The target is the transcription termination/antitermination protein NusG from a Planctomycetota bacterium.

Target sequence: MTDPSSQSQGLQWYIIRVPVGREERVRQNLLSRVKQAGLEDKVPEVLLPVENVSDIKAGKRRVTKRKLFPGYLLVHMEIDEDVWFVLRETPGYQGFVGGGDQPVPMTEDELQRIRGKMEESKEKPKLSISFKAGDRVKIKQGHFENFDGVIEEVNPEKGVVKVSVTIFGRATQVEVEYWEVEQI

Starting minibinder: QKSALEELLELVSDEELERLYPKRVRTLAEFARENGINPSKEEMEAYLEEFEENFDRRKEETIKEWLQ

The two are predicted to dock like this:
């Protein structure tokens, strides 16, 4: 009852669902179809939100990108019949988030929170962050992904820690790199 | 009335749990086998229930952090 079409006019940000692992492909296809239809003014931006993650593998530091919302794209657009048609024809488009058949736009404050998170990730944590024995951590990836543990040993020269994970009353140690854990 | 961002955060979190749950079951079973442990059905269920409860609590905390 409170969703008049005049509130959805103009450029707004929407969230669309796409297949996990195909986000960039769908983003490029959508932008290409928008261009072919001459609708760039109505769809100026499609965003795949990512954060930078530092990763140490085989003793070498690298920075990789991690999707903040796997399977989702943010689309800056003015929805009308022409734009809607292009969306439906784009392979991988699976619908809108936040409104069933009626798309609900993201507010500017919400978008700014997402952009802020992306920008914060571009700044590396200060190198003075220290892990020490006794710290509680969560393992972020690997065989013990999402398990909690306690740091037993720290090797700053290699950038690794030994984490004790207790399962069924038995402790096991897992050696992980600094960027594979987070303090709780 | 959920906002678009709140619904997105819930969907992503729910999908993450769907991915993690079978992985957690597998890791617990492999750990038990490797260490000669034969957990009861009740014991296994208790561990998985605790995992889900902790996940849901952290989900709610994460959503509040993003929205506030």
């Amino acid at each position: 009852m409170t969703d008049p079409s005049s509130q959805s006019q103009g450029l707004q940000w929407y969230i669309i669902r796409v297949p996990v692992g195909r986000e960039e492909r769908v983003r490029q296809n959508l932008l290409s179809r928008v261009k072919q239809a001459g609708l760039e003014d109505k769809v100026p931006e499609v965003l795949l939100p990512v954060e930078n993650v530092s990763d140490i593998k085989a003793g070498k530091r690298r920075v990789t990108k991690r999707k903040l919302f796997p399977g989702y794209l943010l689309v800056h657009m003015e929805i009308d019949e022409d734009v809607w048609f292009v969306l439906r024809e784009t392979p991988g488009y699976q619908g809108f988030v936040g409104g069933g058949d009626q798309p609900v736009p993201m507010t500017e404050d919400e978008l700014q929170r997402i952009r802020g998170k992306m920008e914060e990730s571009k700044e590396k944590p200060k190198l003075s962050i220290s892990f020490k024995a006794g710290d509680r951590v969560k393992i972020k990836q690997g065989h013990f992904e999402n398990f909690d543990g306690v740091i037993e040993e720290v090797n700053p020269e290699k950038g690794v820690v030994k984490v004790s994970v207790t399962i069924f009353g038995r402790a096991t140690q897992v050696e992980v790199e600094y960027w594979e854990v987070e303090q709780i | 009335q959920k906002s678009a961002l709140e619904e997105l955060l819930e969907l992503v979190s729910d999908e993450e749990l769907e991915r993690l749950y079978p992985k957690r079951v597998r890791t617990l079973a492999e750990f038990a086998r490797e260490n000669g442990i034969n957990p009861s059905k009740e014991e296994m269920e208790a561990y998985l229930e605790e995992f889900e409860e902790n996940f849901d609590r952290r989900k709610e905390e994460t959503i509040k952090e993003w929205l506030q």

All structures and effects described here are computed predictions, and none has been checked by experiment.

The first mutant was S3R/P39M. In the binder's loops, Ser3 hydrogen-bonded to the target's Glu110 and Pro39 rested on its Phe168. The pair was predicted to be severely damaging, and the starting design remained the parent sequence. The model could not place this mutant reliably, so the cause is unclear.

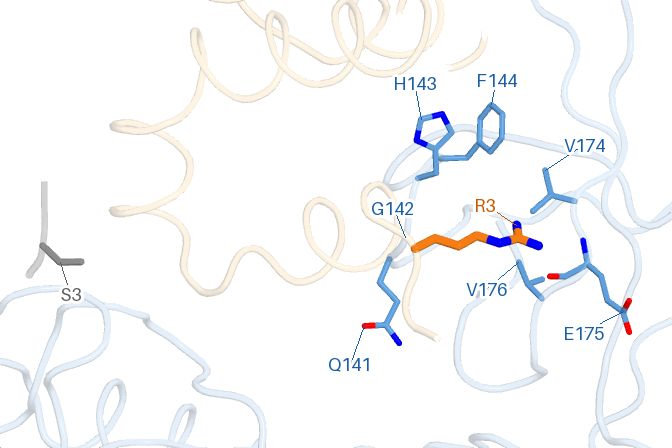
S3R overlaid on the parent's pose near target Gln141–Phe144 and Val174–Val176, with the old side chain gray, the new one orange and target residues blue. Throughout, dashed lines are the polar contacts of just the one model drawn; the description keeps to bonds found in a majority of the models.

L8V/Y47L changed both binder helices. Leu8 sat against target Ile15, Phe69 and Tyr72, while Tyr47 touched target Ile167 and Phe168 and hydrogen-bonded to the latter's backbone. Predicted binding was greatly reduced. No dependable complex emerged, but valine may be too short for its hydrophobic patch, and leucine cannot make a side-chain hydrogen bond.

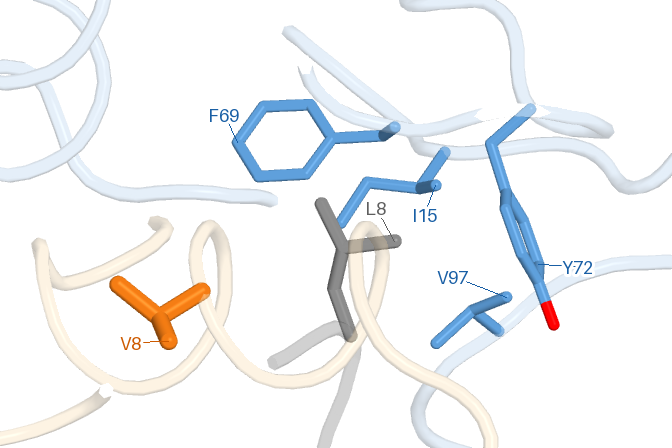
L8V overlaid on the parent's pose, with target Ile15, Phe69, Tyr72 and Val97.

I37L/Y47E altered Tyr47 again, along with Ile37, a loop residue touching target Phe168 and Arg170. Predicted affinity increased, and this became the parent sequence. Glu47 preserved the tyrosine's contacts, hydrogen bond included, so an aromatic ring seems unnecessary there. Leu37 touched only Arg170, while the binder's Phe31 gained contact with Phe168. Neither substitution can be credited alone.

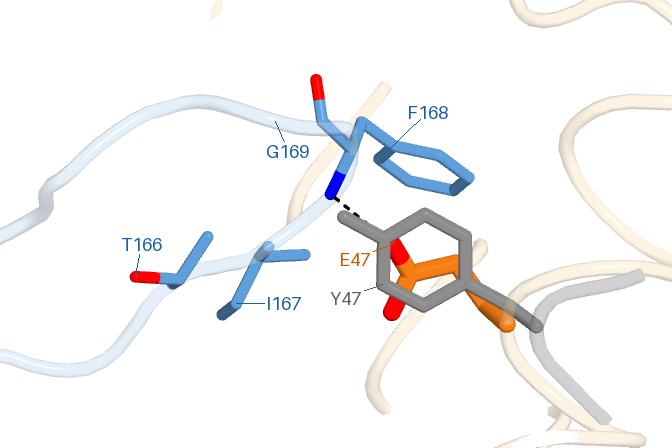
Y47E beside target Thr166, Ile167, Phe168 and Gly169.

S13L/A29L/L37I changed two first-helix residues with no lasting target contact, plus Leu37, which lay on target Arg170. Predicted binding was essentially unchanged, and the parent sequence stayed. The new leucines made no stable contact either, and Ile37 still met Arg170, so the added hydrophobic bulk apparently had nothing to bury against.

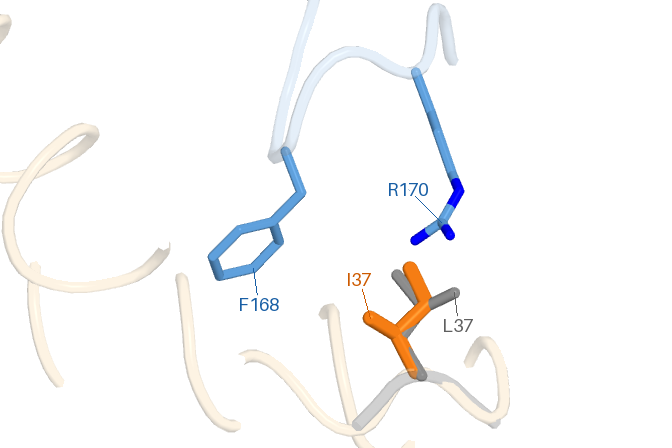
L37I with target Phe168 and Arg170.

In L8M/E16D/R24Y, Leu8 came from the patch around target Phe69, and Glu16 from beside the like-charged target Glu145. Arg24 had lain on target Phe147 and hydrogen-bonded to the backbone of Asn146. By the model, this mutant was less likely to bind. Met8 kept the leucine's partners and Asp16 withdrew from the target. Tyr24 still touched Phe147 but lacked the hydrogen bond, a plausible cost.

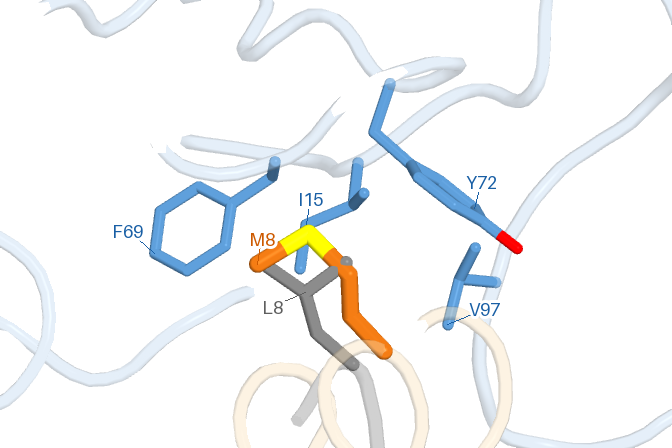
L8M among target Ile15, Phe69, Tyr72 and Val97.

R24W/T27V paired a substitution at Arg24 with one at Thr27, which nestled against target His143, Phe144 and Phe147 and hydrogen-bonded to the His143 backbone. Predicted affinity decreased sharply, leaving no trustworthy structure to inspect. Valine resembles threonine in shape but has no hydroxyl, so the mutant may have lost two bonds to the target's backbone at once.

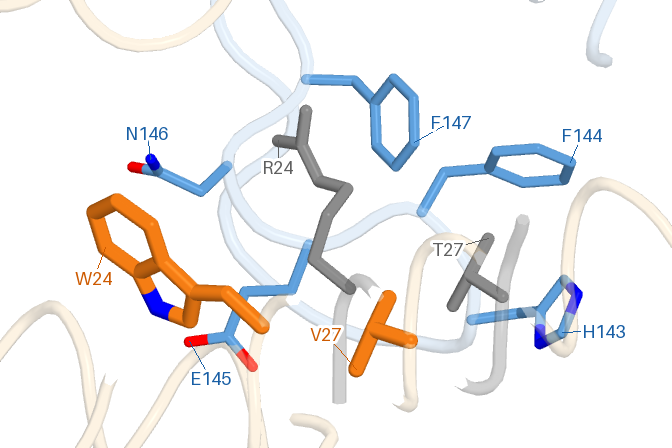
R24W and T27V overlaid on the parent's pose, along target His143–Phe147.

A4W/L37E/E47Y replaced Ala4, which touched target Met106, Leu37 on target Arg170, and Glu47 at target Ile167 and Phe168. The model rated it far less likely to bind and found no convincing placement. The starting design had accommodated Tyr47, so crowding by Trp4 or a charge at the formerly hydrophobic position 37 seems more suspect.

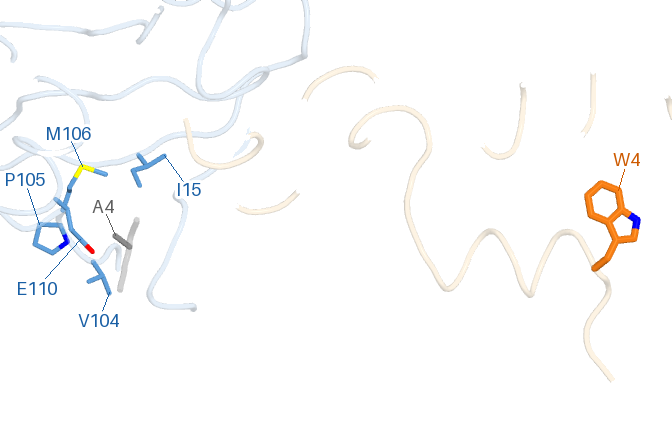
A4W overlaid on the parent's pose, with target Ile15, Val104, Pro105, Met106 and Glu110.

V12R/R24W changed Val12, which lay against target Phe69 and Tyr72, together with Arg24, the partner of target Asn146 and Phe147. Predicted binding was much reduced. Arg12 reached the backbone of target Leu68 but left Tyr72, and Trp24 bonded to the backbone of target Glu145 instead of Asn146. The binder's Lys23 also lost its bond to target Gly142. The new hydrogen bonds apparently did not make up for the original fit.

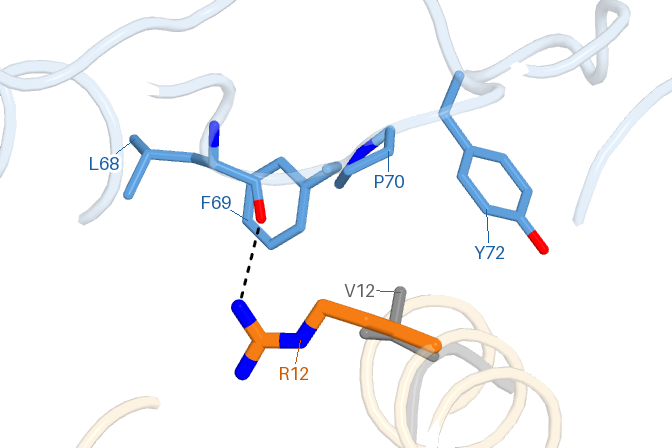
V12R with target Leu68, Phe69, Pro70 and Tyr72.

L11A/R24W/L28I combined the same Arg24 substitution with changes at Leu11, which touched target Tyr72 and Val97, and Leu28, which touched target Phe168. The set was predicted to be damaging. Ala11 kept only Tyr72, Ile28 added target Phe147, and Trp24 lay on Phe147 without a hydrogen bond. That missing bond was again a possible cause.

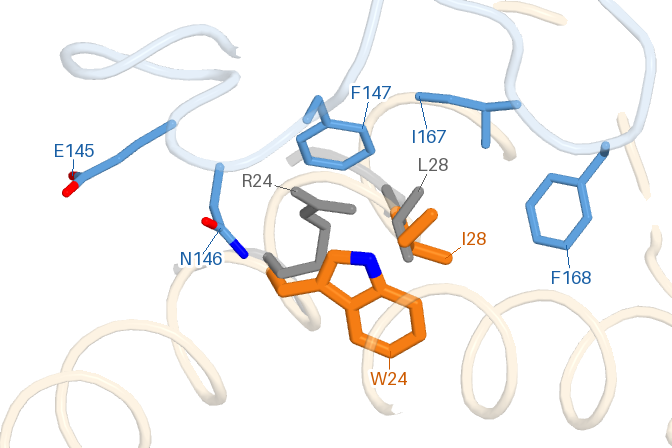
R24W and L28I with target Glu145–Phe147, Ile167 and Phe168.

E7L/E15R/N54D replaced three polar residues. Glu7 touched target Val97, Glu15 formed a salt bridge with target Arg17 and a hydrogen bond with Tyr72, and Asn54 had no regular partner. Predicted binding improved, and all three were carried forward. Leu7 offered Val97 a hydrophobic neighbor, probably a better match than a carboxylate. Arg15 shifted to target Val20 and Pro70, bonding to the proline's backbone. Asp54 sat near the like-charged target Asp148, which does not explain a gain.

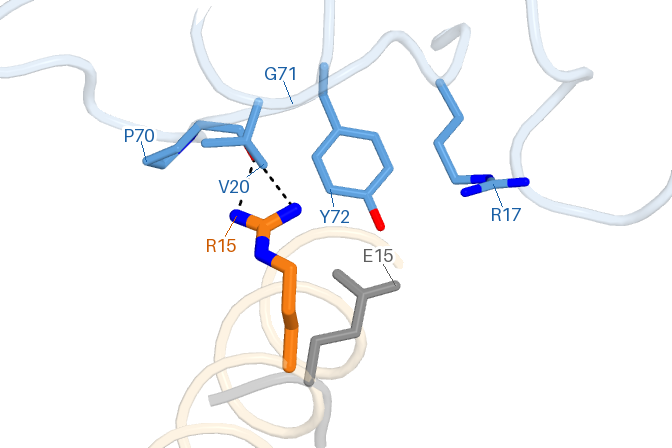
E15R with target Arg17, Val20, Pro70, Gly71 and Tyr72.

K23S/M44L removed Lys23, with its salt bridge to target Glu145 and hydrogen bond to the Gly142 backbone, and Met44, which leaned on target Phe168. The pair was predicted to be tolerated, without displacing the parent sequence. Leu44 maintained the Phe168 contact, while Ser23 no longer engaged the target. The lysine's polar links may be worth little, perhaps because water competes for them.

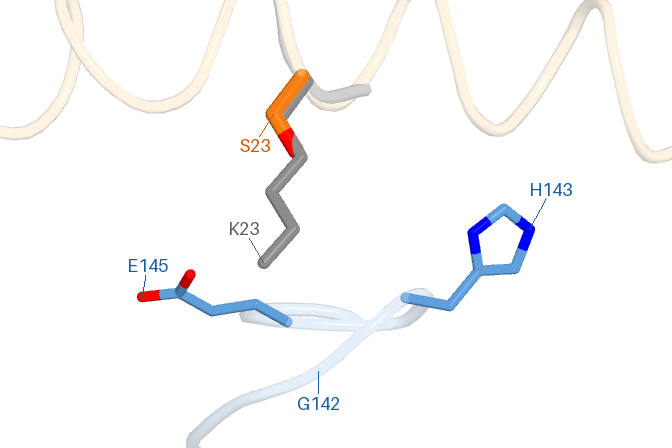
K23S near target Gly142, His143 and Glu145.

R15E/L28A reverted Arg15, then on target Val20 and Pro70, and shortened Leu28 beside target Phe168. Predicted affinity held roughly steady, and the parent sequence was retained. Glu15 recovered its links to target Arg17 and Tyr72, and Ala28 still reached Phe168. Position 15 seems to accept either charge, which hints that the preceding gain owed more to Leu7 or Asp54.

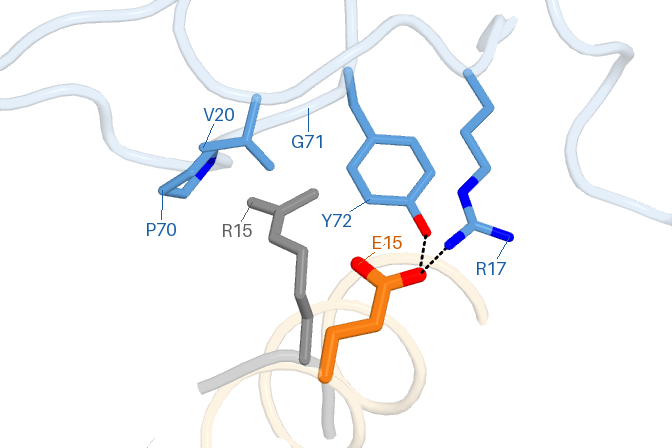
R15E with target Arg17, Val20, Pro70, Gly71 and Tyr72.

L8H/L9F changed Leu8, set against target Ile15, Phe69 and Tyr72, and Leu9, which only grazed Phe69. Predicted binding was strongly reduced. His8 kept those partners and added target Val97, and Phe9 settled on Phe69, but the binder's Val12 lost Phe69 and its Leu5 lost target Ile114. A polar ring may suit this hydrophobic patch poorly, or the two rings may have displaced their neighbors.

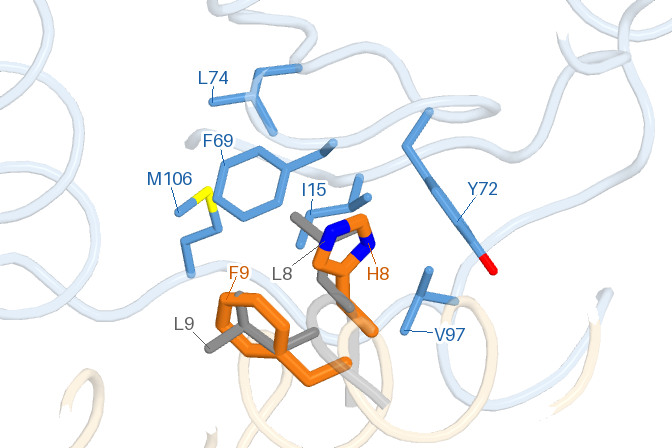
L8H and L9F with target Ile15, Phe69, Tyr72, Leu74, Val97 and Met106.

L7N/V12F/T27W altered Leu7 on target Val97, Val12 on target Phe69 and Tyr72, and Thr27, bonded to the target's His143 backbone. This mutant was far less likely to bind, by the model. Asn7 moved to target Gly98. Phe12 and Trp27 each touched an additional target residue, but the His143 bond vanished and the binder's Leu11 lost Tyr72. Large rings may keep the first helix from seating properly.

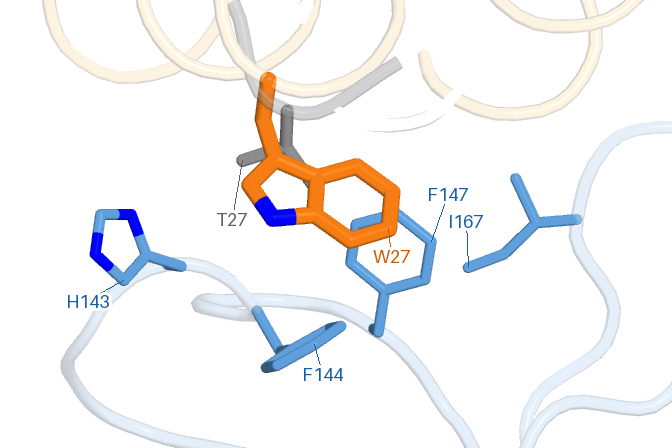
T27W with target His143, Phe144, Phe147 and Ile167.

R24W/L28I returned to Arg24, at target Asn146 and Phe147, and Leu28, at target Phe168, this time leaving Leu11 alone. Predicted affinity decreased. Ile28 spread onto target Phe147 and Ile167, but Trp24 made no hydrogen bond and the binder's Phe31 lost Phe168. Evidently this pair could do harm without L11A.

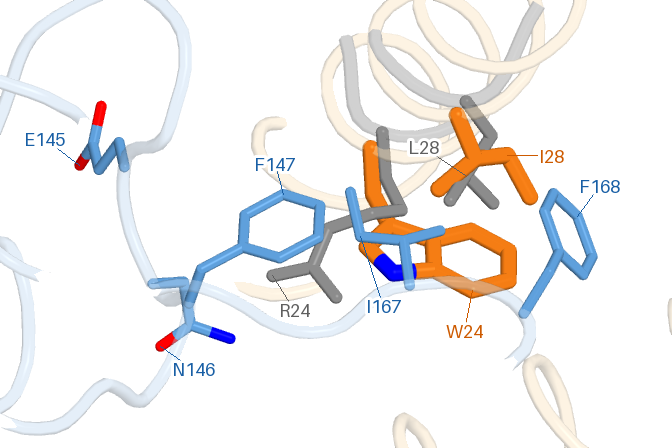
R24W and L28I beside target Glu145–Phe147, Ile167 and Phe168.

L11A/F31Y trimmed Leu11, next to target Tyr72 and Val97, and added a hydroxyl to Phe31, which touched target Ile167, Phe168, Arg170 and Thr172. The pair was predicted to be advantageous and became the parent sequence. Tyr31 gave up Arg170 but hydrogen-bonded to Thr172 while keeping its other contacts, a plausible source of the gain. Ala11 retained Tyr72, and the binder's Arg15 moved toward target Arg17 and Val18, so the smaller side chain may also have contributed.

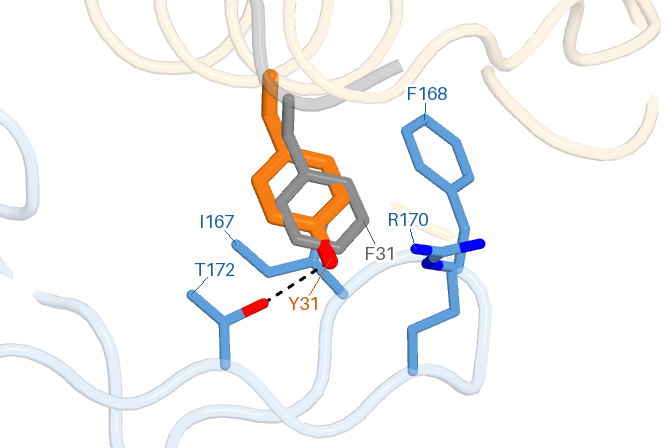
F31Y with target Ile167, Phe168, Arg170 and Thr172.

That mutant was the best overall. It carried E7L/L11A/E15R/F31Y/I37L/Y47E/N54D and was predicted, with a confidently modelled interface, to be far more likely to bind than the starting design.

Final sequence: QKSALELLLEAVSDRELERLYPKRVRTLAEYARENGLNPSKEEMEAELEEFEEDFDRRKEETIKEWLQ

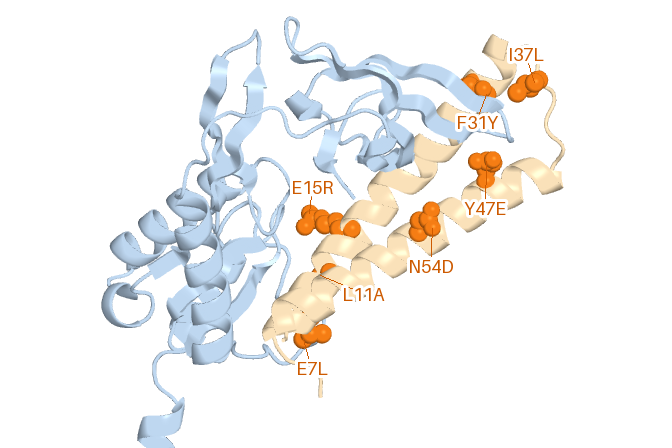
The final complex, with the target pale blue, the binder pale orange and side chains that differ from the start as orange spheres.

The predictions favor a binder that covers two hydrophobic areas of NusG. Around target Ile15, Phe69, Tyr72 and Val97, they favor compact nonpolar side chains: leucine at binder positions 7 and 8, valine at 12 and alanine at 4, with alanine sufficient at 11. Nearby, the binder's Leu5 and Trp66, never varied, rest on the target helix bearing Ile114. Around target Phe168, they favor nonpolar residues at 28, 37 and 44, proline at 39, a tyrosine at 31 that can reach target Thr172, and a hydrogen-bonding side chain at 47.

Between these areas, the model prefers Arg24 and Thr27, which combine packing on target Phe147 with bonds to the target's backbone. Every mutant that replaced Arg24, Thr27, Leu8 or Val12 had lower predicted binding, although always alongside other substitutions. Positions 13, 15, 23 and 29 appear more forgiving. The predictions argue against large aromatic rings at 4, 12, 24 and 27, and against giving up backbone hydrogen bonds at 24 and 27 for extra bulk.